# An antibody Fv against a Streptomyces DUF5133 protein

Let us begin with a tyrosine, the only aromatic residue in a largely helical site otherwise rich in charged and polar side chains. It belonged to our target, a DUF5133 domain-containing protein from Streptomyces.

The target sequence: MLMAHPAVHTELVAQYDALRVLNAEQSSPAVRQRMDDLAYTLCTATGTADVDAALVAARHRLPGARPEDDSLVTD

The starting antibody Fv: VH: QVQLKESGPGLVAPSQSLSITCTVSGFPHNFAYYSWIRQPPGKGLEWLGVIYVRGEKSYNSAFLSRLSISKDNSKSQVFLKMNSLQTDDTAIYYCVRRAFFGKAVWGAGTTVTVSS VL: DVLMTQTPLSLPVSLGDQASISCRSSQSLLDIFGDNYLEWYLQKPGQSPQLLIYKASNRASGVPDRFSGSGSGTDFTLKINRVEAEDLGLYYCFQSLGDNQTFGGGTKLEIK

Predicted complex (target, then binder):
Amino acid sequence: MLMAHPAVHTELVAQYDALRVLNAEQSSPAVRQRMDDLAYTLCTATGTADVDAALVAARHRLPGARPEDDSLVTD
Amino acid sequence: QVQLKESGPGLVAPSQSLSITCTVSGFPHNFAYYSWIRQPPGKGLEWLGVIYVRGEKSYNSAFLSRLSISKDNSKSQVFLKMNSLQTDDTAIYYCVRRAFFGKAVWGAGTTVTVSS
Amino acid sequence: DVLMTQTPLSLPVSLGDQASISCRSSQSLLDIFGDNYLEWYLQKPGQSPQLLIYKASNRASGVPDRFSGSGSGTDFTLKINRVEAEDLGLYYCFQSLGDNQTFGGGTKLEIK
Repeated sequence: MLMAHPAVHTELVAQYDALRVLNAEQSSPAVRQRMDDLAYTLCTATGTADVDAALVAARHRLPGARPEDDSLVTD
Repeated sequence: QVQLKESGPGLVAPSQSLSITCTVSGFPHNFAYYSWIRQPPGKGLEWLGVIYVRGEKSYNSAFLSRLSISKDNSKSQVFLKMNSLQTDDTAIYYCVRRAFFGKAVWGAGTTVTVSS
Repeated sequence: DVLMTQTPLSLPVSLGDQASISCRSSQSLLDIFGDNYLEWYLQKPGQSPQLLIYKASNRASGVPDRFSGSGSGTDFTLKINRVEAEDLGLYYCFQSLGDNQTFGGGTKLEIK
């Protein structure tokens, strides 16, 4: 299992979100399969059991702070 | 290791409904997608449908009116229901788990015989 | 619906031969991301099918390198460089690009 750098989490979330928008506009088997493949990667990278939990976990590492305000994000 | 086990009725009378449960064991289970595939005796493989991680479904158009796929993630189960069975629905029914990087794990299959 | 035509229907070989199986789709299997949604499966006698090749050319985990897949769009080939006894059985191609996913008719790899 790959331990992902925070930048990799950012990219995975962005890809998943882009595919989710595409799927809502024009769903297809290819888009659904790619979303499901990314869900697997996100879940394994975040140690979660479903993609919604994985996205929450990954996003908490992204939007946590301006540099000075990192301490305002609760532990 | 991921394992799938289909559990079905074995023998079913014509015009009745089929219900098969696929129980998934092993890690991970909530971020995979599942297909149902059948194989009539002495014949090739026939895709029935798929349920994706987020619950979207796609069905073989020949079965659309009488086929339903569902899942219960909390029990790690995937379900197939097929109505109005006829003798040519006799087959081995497989559930198949798909995951990233080309992983595909097949159950051993369950034989369903449709006969009076 | 995408029609999958698989040839030959039967392929008799001697052990150690090279074997080649063709699969043709009625529509391109390339998606908008450049991947071919074509898979190859082997069903050994009395067993469930097992995945050999995904996205036309990638070997699945644990599959020997004597198996290779090639092709793009509508024409695809599975090659077995040196057939072994464990390779005998039914081979199927499968497309998953369309809403109605379909198998080819199968190829029986058997001893002459």

Every structure here was predicted, and every effect on binding was computed from those models, not measured. I will mark binder residues as heavy or light; unmarked ones, like that tyrosine, Y40, are the target's. Numbering runs sequentially along each chain, without an antibody scheme.

At the start, the heavy chain covered R32, Q33, D36, D37, Y40 and C43, while the light chain met L19, P29, A30, Q33 and R34. A script chose the replacements, building each candidate on the current lead.

## Heavy N30I

The first candidate put isoleucine in CDR-H1, where heavy N30 had grazed A49. Predicted affinity fell, and the starting design stayed. The model could not place this binder reliably, so there were no contacts to explain why.

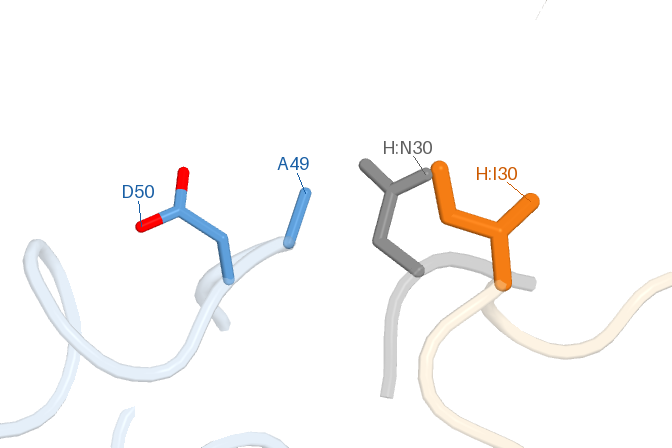
Heavy N30I near A49 and D50, with the old side chain gray, the new one orange and target residues blue. Each close-up shows one of several predicted models, with close polar atoms joined by dashes; the discussion ignores those that don't recur across predictions.

## Heavy F31L and light L97V

Heavy F31 had rested against Y40 and C43, while light L97, in CDR-L3, skimmed P29 and A30. Shrinking both was predicted to improve binding, and this became the current lead.

Heavy L31 kept both partners and light V97 still brushed P29. Light F33 gained V31, while light S96 lost its backbone hydrogen bond to Q33. The Y40 patch apparently needed no ring at heavy 31, though neither replacement could be credited alone.

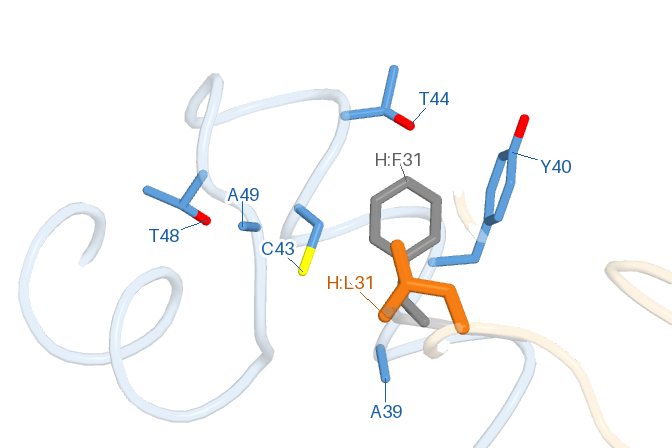
Heavy F31L beside A39, Y40, C43 and T44.

## Heavy L31V, heavy E56D and light F33Y

Heavy L31 had touched Y40 and C43. Heavy E56, in CDR-H2, had hydrogen-bonded to N23 and S27 and leaned on R32, and light F33, in CDR-L1, had covered L19, V31 and R34. Predicted affinity hardly moved, so the current lead stood.

Heavy V31 added A39 and D50, but the shorter heavy D56 lost its hydrogen bonds and light Y33 lost V31. Gains and losses may have cancelled.

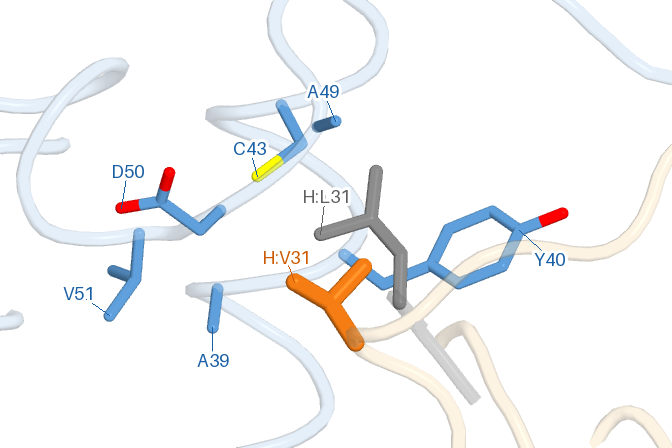
Heavy L31V near A39, Y40, C43 and D50, with the old binder overlaid on the new pose.

## Heavy Y33R

Now consider arginine in place of heavy Y33, a CDR-H1 ring that had lain against Q33 and D36. Predicted affinity rose sharply, and the replacement was carried forward.

The arginine stayed against Q33 and hydrogen-bonded to it, while heavy P28 reached Y40 and light F33 reached A30. A flexible, positive donor probably suited this stretch, with acidic D36 and D37 nearby.

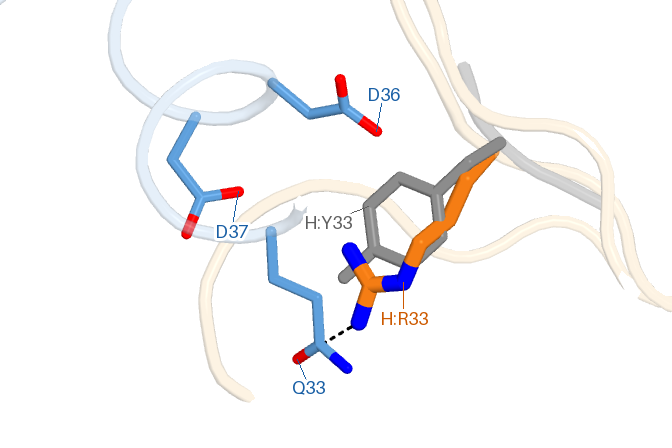
Heavy Y33R with Q33, D36 and D37.

## Heavy V53I and light D99T

Heavy V53, in CDR-H2, had pressed against D36 and made a backbone hydrogen bond to it. Light D99, in CDR-L3, had formed a salt bridge with R32. This candidate came out far behind in the prediction and was dropped.

Isoleucine preserved the D36 contacts, but threonine merely grazed P29, and heavy S58 lost its hydrogen bond to R32. Leaving R32 with fewer partners may have outweighed a new salt bridge from heavy R54 to D52.

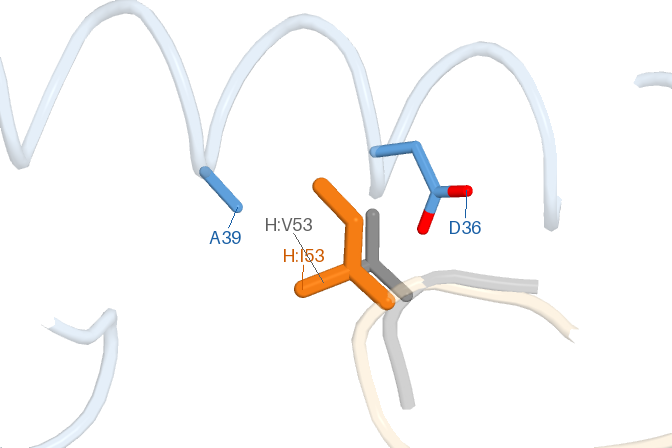
Heavy V53I beside D36 and A39.

## Heavy V53I, light G98A and light D99K

Here the old residues were heavy V53 on D36, light G98 at the edge of P29, and light D99 paired with R32. The replacements were predicted to impair binding severely, and none was kept.

The isoleucine and alanine retained the old contacts, but lysine moved to S27, and heavy S58 again let go of R32. Reversing the charge beside an arginine was a plausible culprit.

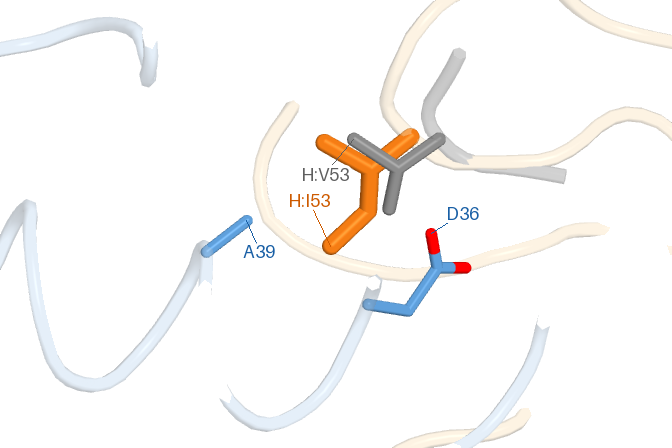
Heavy V53I with D36 and A39.

## Heavy R33P and heavy V53I

Heavy R33 had hydrogen-bonded to Q33, and heavy V53 had held D36. With both replaced, predicted affinity decreased, leaving the current lead in place.

Proline, which cannot donate a hydrogen bond, only skimmed D36, while isoleucine kept its hold there. Heavy R98 took up hydrogen bonding to Q33, perhaps compensating in part. This candidate could not separate the two replacements' effects.

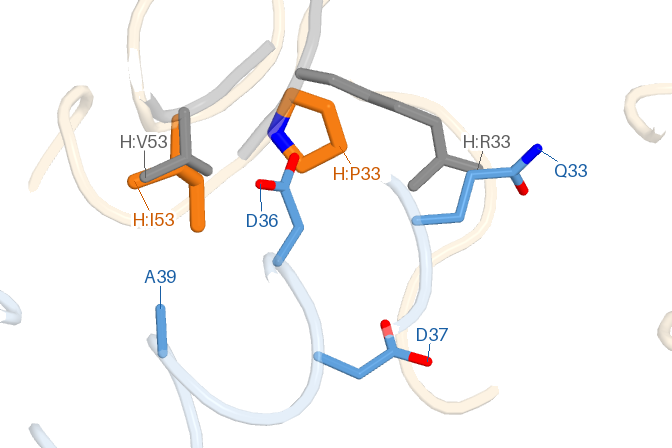
Heavy V53I and heavy R33P near Q33, D36, D37 and A39.

## Heavy V53I, light F33L and light D99L

Before this change, heavy V53 met D36, light F33 spanned A30, V31 and R34, and light D99 paired with R32. By the model, the candidate was much less likely to bind, and it was set aside.

Heavy I53 still held D36, but light L33 kept only R34, and light L99 just brushed P29. A smaller hydrophobic footprint and the missing salt bridge could both have contributed.

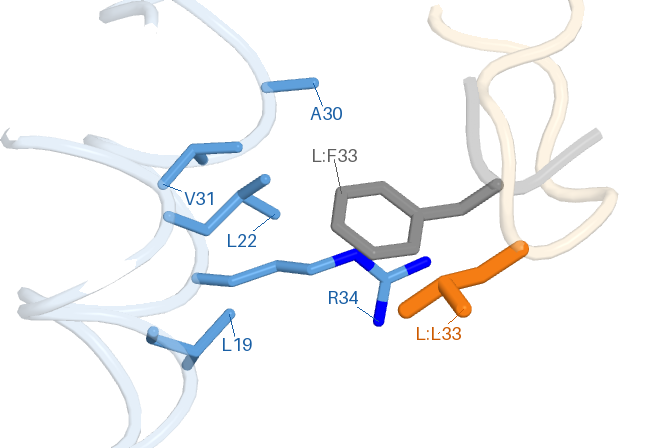
Light F33L among L19, L22, A30, V31 and R34.

## Heavy V53I

What about isoleucine alone, where heavy V53 had sat against D36? Predicted affinity fell, so valine stayed.

The backbone hydrogen bond and packing both survived, so the contacts did not explain the loss; perhaps the extra carbon fitted poorly. The decline was smaller than in the candidates that also replaced light D99, suggesting an additional cost there.

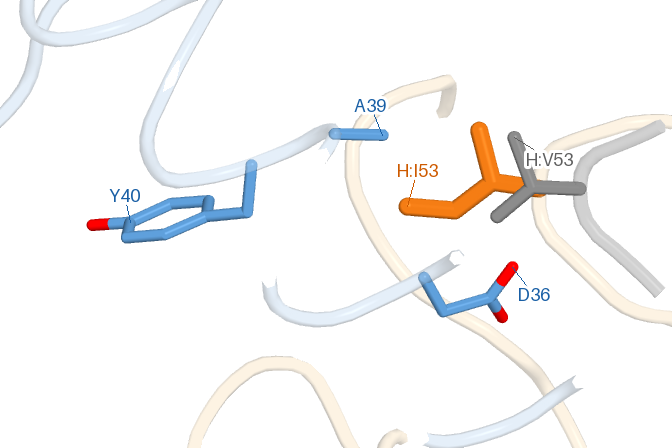
Heavy V53I near D36, A39 and Y40.

## Light G98A

This replacement added a methyl group to light G98, which had scarcely reached P29. The candidate came out level in the prediction and was not adopted. Alanine made the same glancing contact, so the methyl probably had little to engage.

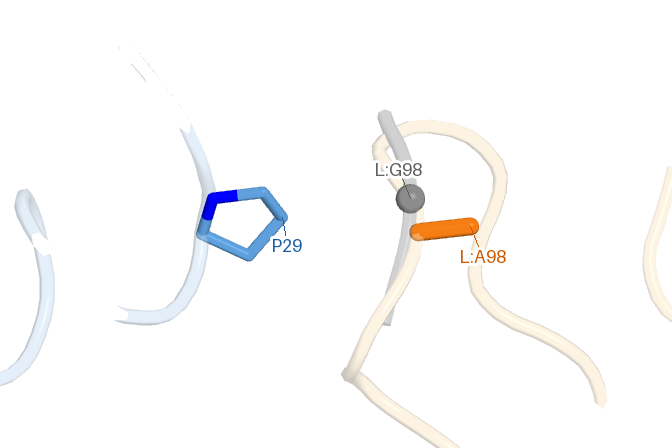
Light G98A beside P29.

## Heavy L31V, heavy R54N and light Y37D

Heavy L31 had contacted Y40 and C43, heavy R54 in CDR-H2 had lain along M35, and light Y37 in CDR-L1 had covered A30 and Q33. Predicted affinity increased, and all three replacements entered the current lead.

Valine settled on A39 and C43, while the asparagine and aspartate made only faint contacts. But notice heavy H29: it now lay against Y40 and C43 and hydrogen-bonded to T44, as heavy P28 left Y40 and heavy N30 released the A49 backbone. This rearrangement of CDR-H1 may have supplied the gain, though no single replacement could claim it.

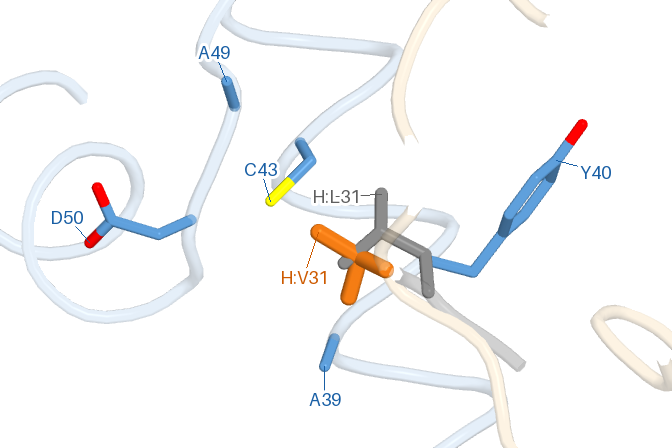
Heavy L31V with A39, Y40, C43, A49 and D50.

## Heavy S58N

Asparagine replaced heavy S58, a CDR-H2 residue hydrogen-bonded to R32. Predicted binding was essentially unchanged, and serine was retained.

Asparagine kept that bond and heavy K57 added a backbone one, but light D99 lost its salt bridge to R32 and heavy E56 its bond to S27. It looked like an even trade.

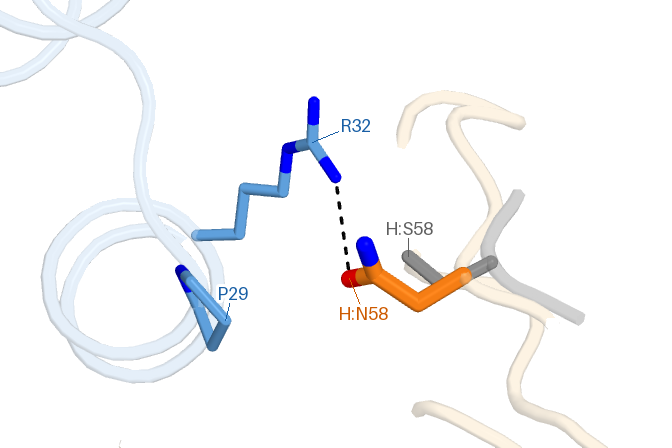
Heavy S58N near P29 and R32.

## Heavy H29V, light F33A and light G98W

Heavy H29 had engaged Y40, C43 and T44; light F33 had spread over L19, A30, V31 and R34; light G98 had grazed P29. The candidate came out behind in the prediction and was discarded.

Neither valine nor alanine held a lasting target contact, and tryptophan, for all its bulk, still only grazed P29. Vacating those patches probably cost more than neighbouring CDR-H1 residues recovered at Y40 and A49.

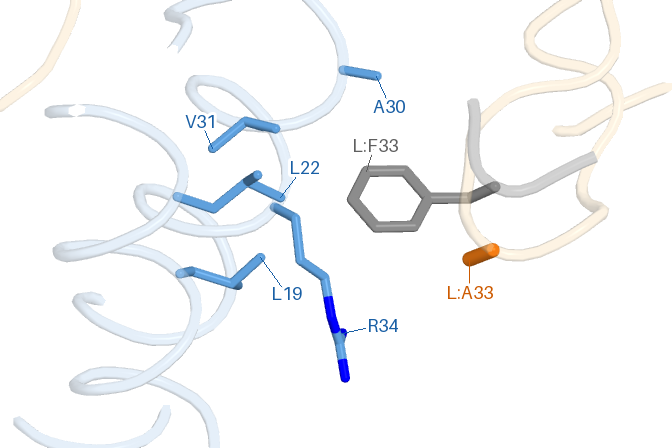
Light F33A with L19, L22, A30, V31 and R34.

## Heavy H29S and light D31I

Serine replaced heavy H29, the partner of Y40, C43 and T44, and isoleucine replaced light D31, which had touched A30 from CDR-L1. Together they were predicted to impair binding, so the current lead held.

Isoleucine stayed on A30, but serine found no stable partner. Losing the histidine seemed the likelier cause, despite a new salt bridge from heavy R33 to D36.

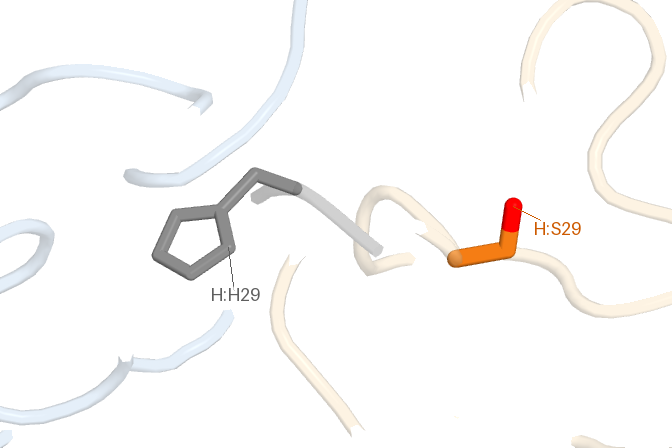
Heavy H29S, with the old binder overlaid on the new pose and no target residue near enough to draw.

## Heavy R33F, light F33H and light D99Q

In the current lead, heavy R33 lay against Q33 and formed a salt bridge with D37. Light F33 covered L19, A30, V31 and R34, and light D99 touched P29 and paired with R32. Predicted affinity fell steeply, and the replacements were rejected.

No dependable pose emerged, so I can only suggest that removing complementary charges and making a hydrophobic ring polar was too much at once.

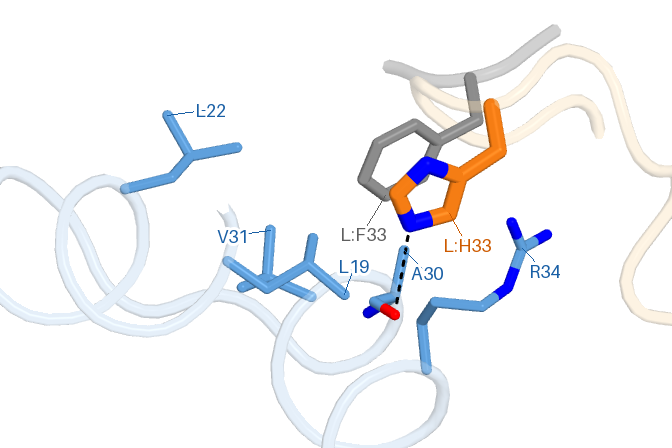
Light F33H near L19, L22, A30, V31 and R34.

## The replacements carried forward

The best design combined heavy F31V (by way of leucine), heavy Y33R, heavy R54N, light Y37D and light L97V. It came out far ahead of the start in the prediction, with a confidently modelled interface.

Its sequence: VH: QVQLKESGPGLVAPSQSLSITCTVSGFPHNVARYSWIRQPPGKGLEWLGVIYVNGEKSYNSAFLSRLSISKDNSKSQVFLKMNSLQTDDTAIYYCVRRAFFGKAVWGAGTTVTVSS VL: DVLMTQTPLSLPVSLGDQASISCRSSQSLLDIFGDNDLEWYLQKPGQSPQLLIYKASNRASGVPDRFSGSGSGTDFTLKINRVEAEDLGLYYCFQSVGDNQTFGGGTKLEIK

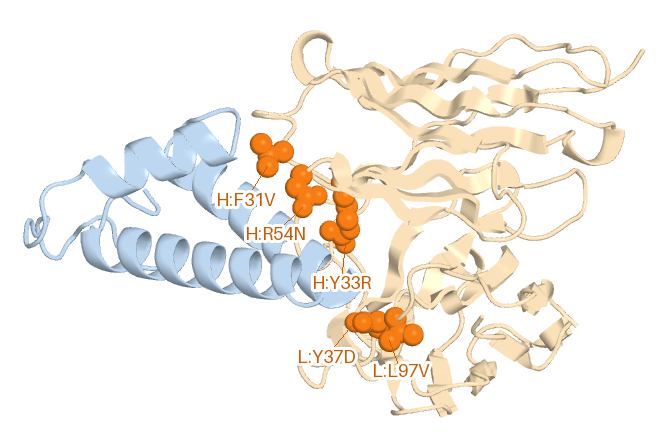
The whole final complex, with the target pale blue, the binder pale orange and side chains that differ from the start as orange spheres.

So what did this target want? Most clearly, the predictions favored arginine at heavy 33, facing Q33 and acidic D37. Around Y40 and C43, they favored a compact aliphatic residue at heavy 31 and a hydrogen-bonding ring, histidine, at heavy 29, although neither position was varied alone. Heavy Y52 and the CDR-H3 residues heavy A99, heavy F100 and heavy F101 supplied further packing but were never tested.

At D36, the predictions preferred valine to isoleucine at heavy 53. The favored designs also met the target's arginines with acids, heavy E56 and light D99 at R32 and light D35 at R34, and kept a large aromatic at light 33 over L19 and its neighbours.

What the predictions discouraged was extra bulk at heavy 53, small side chains at heavy 29 or light 33, and loss of the acid at light 99. Only the first rested on an isolated replacement. Every candidate that replaced light D99 fell far behind in the prediction, yet its salt bridge vanished with heavy S58N at no net cost, so the wider polar network around R32 probably mattered more than any one bond.